# Fitting a minibinder to an archaeal JAB domain

How does a small helical protein grip a surface made mostly of loops? That was the problem posed by this site on an archaeal JAB domain-containing protein. Its prolines and glycines offered little side chain to hold, and its hydrophobic residues lay among exposed backbone groups and flexible, positively charged arginines.

The target sequence was: MIQLPDAHTLQFEDATWQNACLAASERRVEDADLLAAQTALAQAGRWDGVYVLSVMAGLETSVLIDAEDRVFIDWGTAGQVTLQPPVGGRLPFKLWVHTHPRFASYWSGTDTNSLSLGARILEAALVLGQPGPKQSKNRSMTEVEDTSKLGDHGPLSQWTDEEPVPWSEWYVLNDIATEGLE

The starting minibinder was: SKFTLESLKETFRQSKERQPGYDLKDEKDLDLFLNLVIFRSKQEFGDDFDEDEYYDMVRNELLEEVR

In silico complex, binder last:
Amino acid sequence: MIQLPDAHTLQFEDATWQNACLAASERRVEDADLLAAQTALAQAGRWDGVYVLSVMAGLETSVLIDAEDRVFIDWGTAGQVTLQPPVGGRLPFKLWVHTHPRFASYWSGTDTNSLSLGARILEAALVLGQPGPKQSKNRSMTEVEDTSKLGDHGPLSQWTDEEPVPWSEWYVLNDIATEGLE
Amino acid sequence: SKFTLESLKETFRQSKERQPGYDLKDEKDLDLFLNLVIFRSKQEFGDDFDEDEYYDMVRNELLEEVR
């Protein structure tokens, strides 16, 4: 069983987590326990858990949070998942999170196409990979201090290109206790 | 797919069927919904669709569909 730090703050039972891990490892992406665990992790901002399930599956996964804080989950391939507004999702989308299981946290061509297309509908994005989460925020929809740009012109000039935060630092920044984890 | 006015109107109609939570007679909801239609149009038509040049035209044409 994969152990997450600070697990007592998570809103699911151990049996649900064990079943979610098994489903992920078997690429059963429509499994109810997997979806429940991903939803609870996303609601808690526990992106480490979302990343772990993606790594176990060897597939990219997507979490989209709408204006009413509803969580929508999608699964992709080993090498991509795209921004897909779900049926019933309410604009603007607050956050699009996707994973690069076992590879770098960077904005690929597919990812920058998603951000370019999303410039009128998405406030922020997060890519989960090595060495940790990498953020982009949309200047056209929210106030942003960072001056970096994904592109010099067009929609990508509205998106920041912030440095990834290593997972160990991310835990500290989010007050997640990691005692006993190696 | 080639961008045409008819294909844009079809994208709008399909989006309307899938997103019943928007009150398209409310100006704020309509503008939010139109941003979704623009997203889908850019996906469908790629570089053939220039949202910056056509936003007001798209909005005007699609208002006829809600009336």

The binder had 67 residues, so any higher residue number here belongs to the target. At the start, binder R18 on helix 1 and the loop residues Y19's predecessor Q19 and Y22 met the target loop from P86 to L91. On helix 2, F39 lay against a hydrophobic patch, while residues from helices 2 and 3 gathered around target R120.

Every structure and outcome here was computed, and no affinity was measured. Each mutant was compared with its parent, the best design up to that point.

## I to E at position 38

Predicted binding was essentially unchanged by I to E at position 38, and the parent stayed. On helix 2, the isoleucine had rested against target R120, and the glutamate formed a salt bridge with it instead. Contacts also shifted elsewhere. Charged groups give up water when they pair, which may be why the bridge brought no net gain.

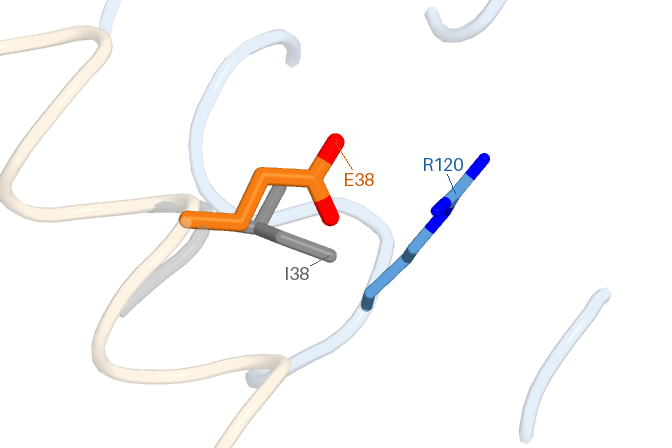
I to E at binder position 38, with the old side chain in gray, the new one in orange and target R120 in blue. In every panel, a dashed line is a polar contact in that particular model; the description keeps to bonds found in a majority of the models.

## F to Y at position 39 and Q to N at position 43

Combining F to Y at position 39 with Q to N at position 43 put the mutant far behind in the prediction. Y39 kept the ring's contacts with target L83, P85, L117, G118 and I121, and added a hydrogen bond to the L83 backbone. One helical turn away, the shorter N43 lost the hydrogen bond to target Q84 and only grazed L117. This mutant alone could not tell us which change did the damage.

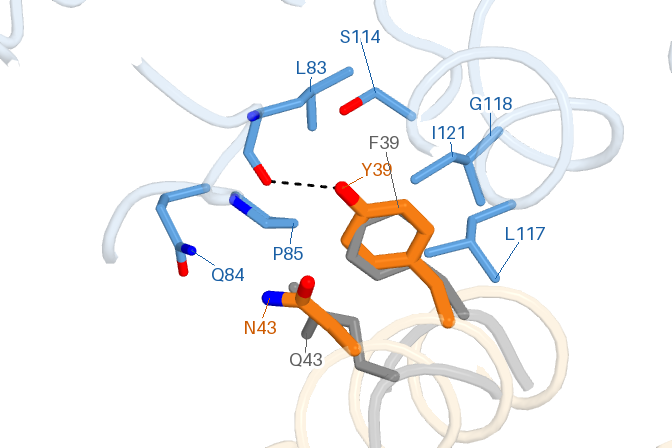
F to Y at position 39 and Q to N at position 43, with target residues including L83, Q84, P85 and L117.

## Q to Y at position 19 and Y to F at position 55

With Q to Y at position 19 and Y to F at position 55, predicted affinity increased. In the binder loop, Q19 had hydrogen-bonded to the backbone of target P86 and G88. Y19 bonded to the P85 backbone instead and leaned on that proline, a common partner for aromatic rings. On helix 3, F55 still lay against target R120 without the hydroxyl. Either change could have been responsible, and both were carried forward.

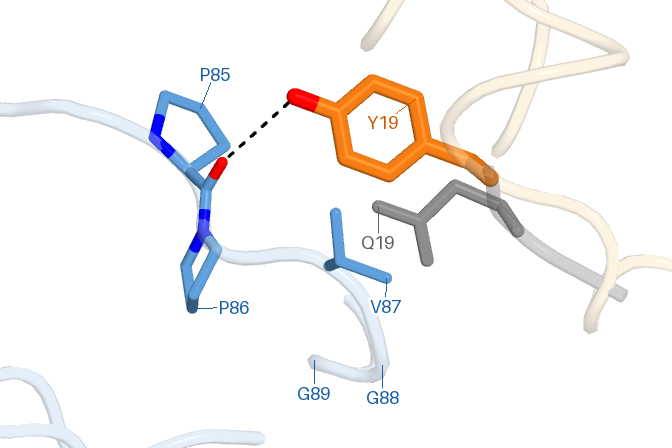
Q to Y at position 19, beside the target loop from P85 to G89.

## Y to F at position 22

Changing Y to F at position 22 gave a poorer predicted binder than the new parent. The ring of this loop residue stayed against target R90, but the hydrogen bonds to the backbone of G89 and L91 disappeared. Since only the hydroxyl was removed, those bonds probably mattered.

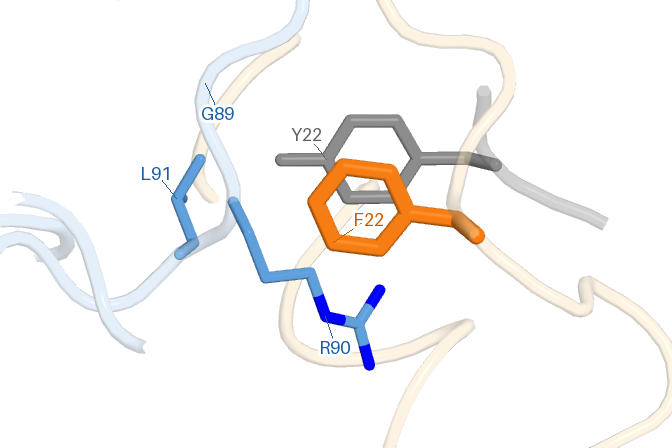
Y to F at position 22, with target G89, R90 and L91.

## Y to I at position 22

Y to I at position 22 also reduced predicted binding. Isoleucine lost the same hydrogen bonds and made only glancing contact with target R90 and L91. Binder Y19 found new contacts along the target loop, apparently without making up the loss, and the parent kept Y22.

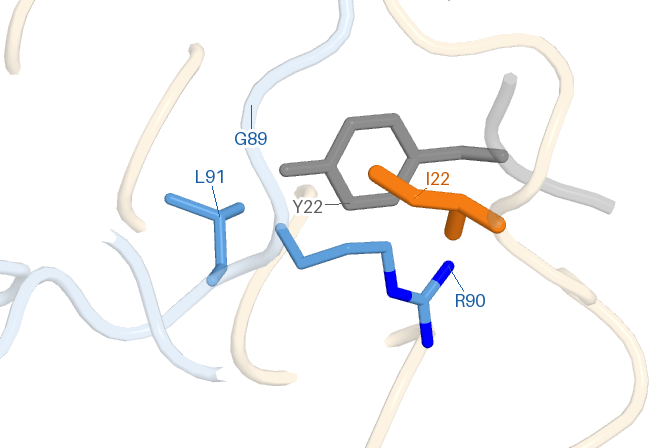
Y to I at position 22, beside target G89, R90 and L91.

## R to V at position 18

The mutant with R to V at position 18 came out about level with the parent in the prediction and was not kept. The arginine on helix 1 had lain against target V87, which valine only brushed. A positive charge seemed dispensable here.

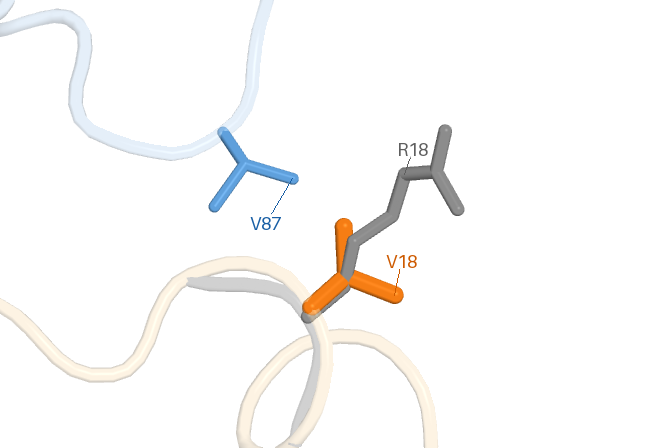
R to V at position 18, next to target V87.

## S to L at position 41

S to L at position 41 improved predicted binding, and this mutant became the parent. Neither residue made a lasting contact with the target, so direct contacts did not explain the gain. Next door, however, binder K42 gained hydrogen bonds to the backbone of target S116 and L117, and binder E51 settled against R120. Leucine favors helices more than serine does, and it may have steadied helix 2.

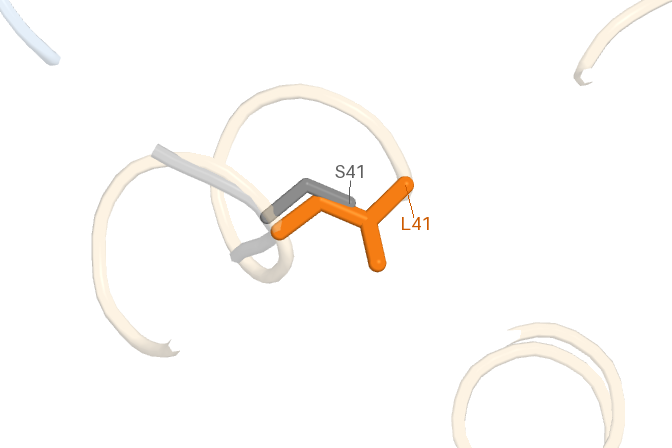
S to L at position 41, with no target residue near enough to be drawn.

## R to A at position 18

After R to A at position 18, predicted affinity decreased. In this parent, R18 hydrogen-bonded to the backbone of target P85 and rested on V87. Alanine lost both interactions, keeping only the backbone-to-backbone bond with G88. The recent gains at binder K42 and E51 also vanished, although Y19 picked up contacts. A methyl group may simply have been too small here.

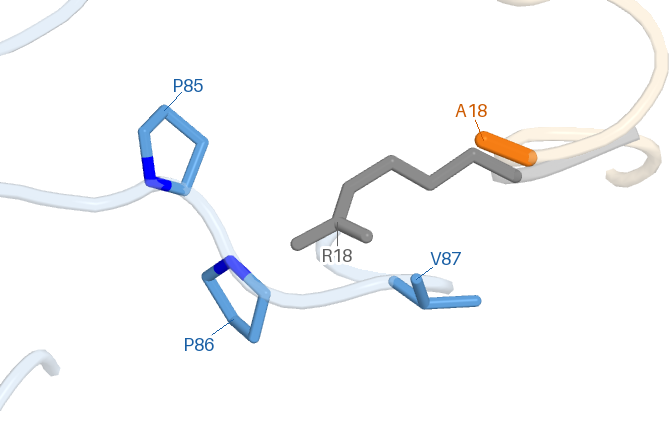
R to A at position 18, with target P85, P86 and V87.

## N to E at position 60

N to E at position 60 left predicted binding about where it was, so N60 stayed. This helix 3 position had no stable contact with the target before or after. Despite the site's arginines, an extra negative charge without a partner seemed to offer little.

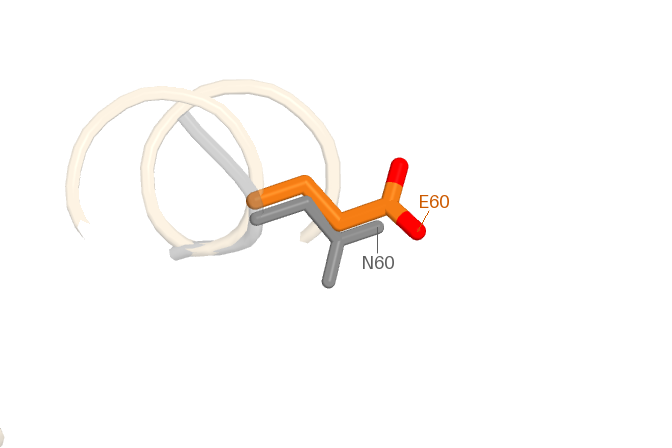
N to E at position 60, with no target residue close enough to show.

## F to Y at position 39

Made alone, F to Y at position 39 came out behind in the prediction. The hydroxyl again bonded to the backbone of target L83, but this time packing against L83 was lost while the other contacts held. In both Y39 mutants, placing a polar group in a hydrophobic patch may have cost more than the bond repaid. The earlier pair fell further, but its parent differed, so we cannot safely assign the difference to N43.

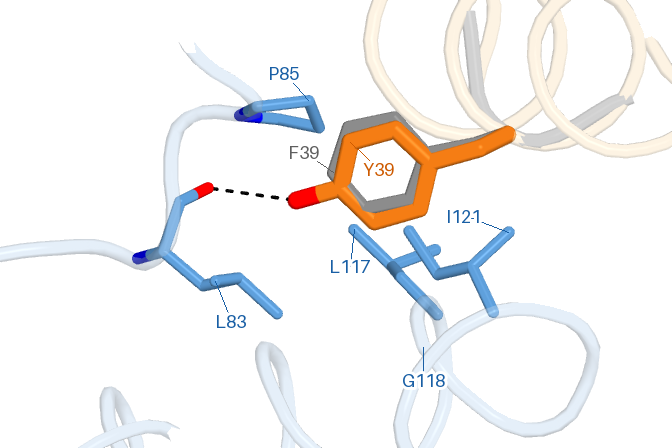
F to Y at position 39, among target L83, P85, L117, G118 and I121.

## F to W at position 55

F to W at position 55 produced a poorer predicted binder. Phenylalanine had sat against target R120, whereas the larger tryptophan scarcely met it. Binder K42 also lost its bonds to the target backbone and ended up near R120, bringing two positive charges together. The bulkier ring probably disturbed the fit around that arginine.

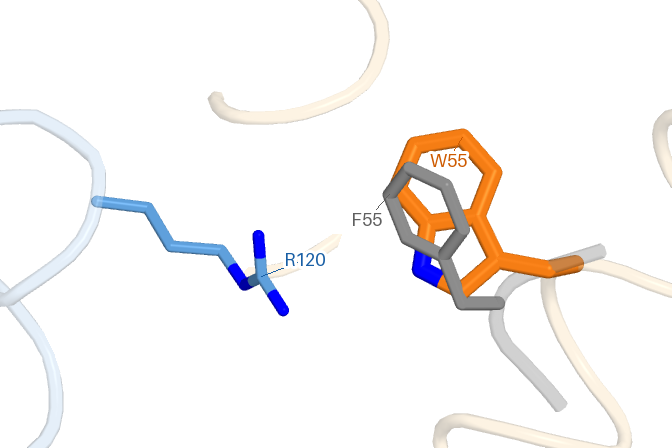
F to W at position 55, beside target R120.

## R to M at position 18

With R to M at position 18, predicted affinity held about steady, and the parent retained R18. Methionine lost the bond to target P85 but kept the V87 packing and the backbone bond to G88. Elsewhere, contacts shifted just as they had with alanine, so those shifts were unlikely to explain alanine's decline. Arginine, valine and methionine could all at least reach V87, which suggested that some nonpolar bulk was what counted.

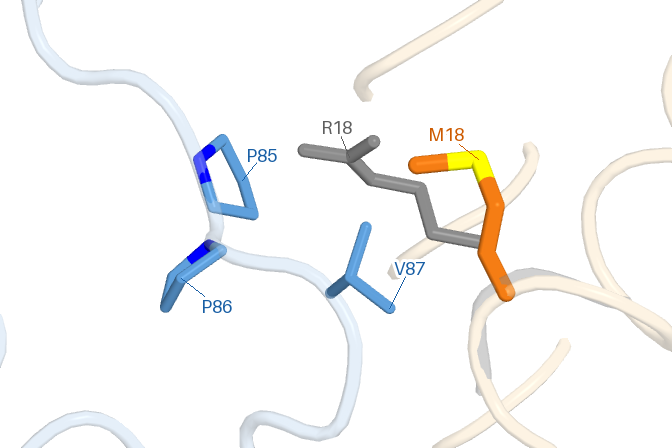
R to M at position 18, with target P85, P86 and V87.

## F to I at position 33

The mutant carrying F to I at position 33 came out ahead in the prediction and became the parent. On helix 2, F33 had made no persistent target contact, and I33 only skimmed target L91. Binder Y19 gained a hydrogen bond to the P86 backbone and packing against P86 and G89. Meanwhile, binder R18 lost its bond to P85, and target R90 lost a hydrogen bond from binder G21 and a salt bridge from D29. The smaller side chain may have let the binder loop reseat, although these mixed shifts left the cause uncertain.

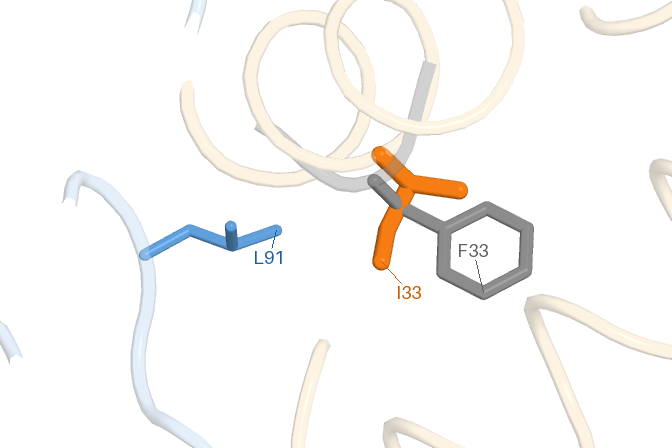
F to I at position 33, near target L91.

## I to V at position 38

I to V at position 38 made no clear difference to predicted binding and was not carried forward. Valine, one carbon smaller, still rested on target R120. Binder L36 gained contact with target I121 while N35 lost a hydrogen bond to R120, perhaps an even trade.

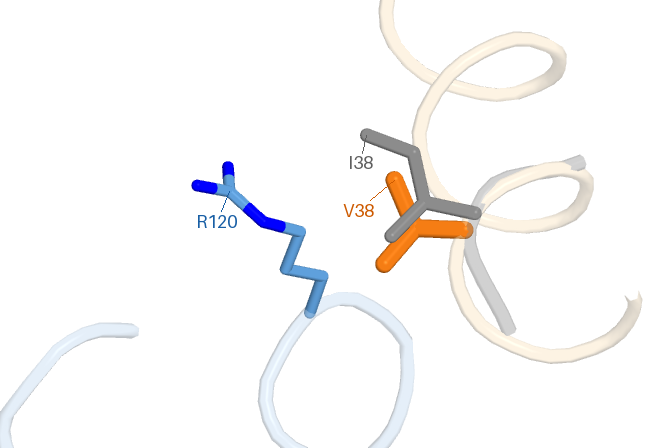
I to V at position 38, next to target R120.

## I to W at position 38

Following I to W at position 38, predicted binding was reduced. Tryptophan reached target L117 as well as R120, but binder K42 lost its bond to the S116 backbone, and N35 switched from the side chain of R120 to its backbone. Since glutamate and valine had been tolerated, crowding was a plausible cause.

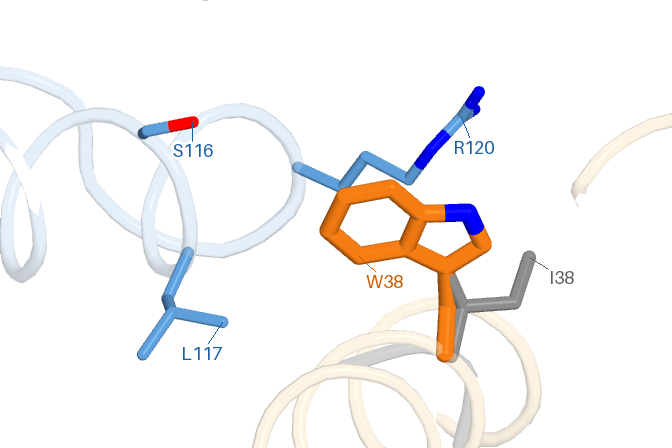
I to W at position 38, with target S116, L117 and R120.

## The design and its target

The best design carried Q to Y at position 19, F to I at position 33, S to L at position 41 and Y to F at position 55. It was a far better predicted binder than the start, and its interface was modelled with confidence.

Its sequence was: SKFTLESLKETFRQSKERYPGYDLKDEKDLDLILNLVIFRLKQEFGDDFDEDEYFDMVRNELLEEVR

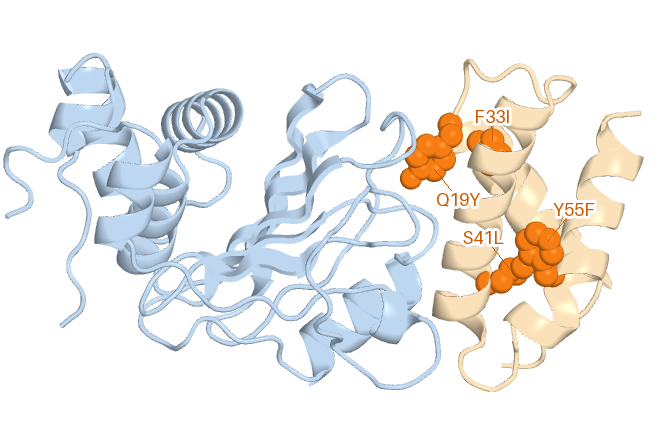
The final complex, with the target in pale blue, the binder in pale orange and the side chains that differ from the start as orange spheres.

So what did this target want? Along its loop from P85 to L91, the predictions favored tyrosines that could both pack and hydrogen-bond to backbone. That was clearest at binder position 22, since Y19 arrived with a second change. Position 18 needed enough side chain to reach target V87, charged or not.

On the hydrophobic patch, the predictions favored phenylalanine at binder position 39, with K42 nearby bonding to the target backbone. Around target R120, they favored a modest side chain at 38 and a single aromatic ring at 55, alongside polar contacts from N35 and E51, which were never varied. Isoleucine at 33 and leucine at 41 helped despite little or no direct contact.

The predictions argued against removing the hydroxyl at 22, adding one at 39, trimming 18 to alanine, or placing tryptophan beside target R120 at 38 or 55.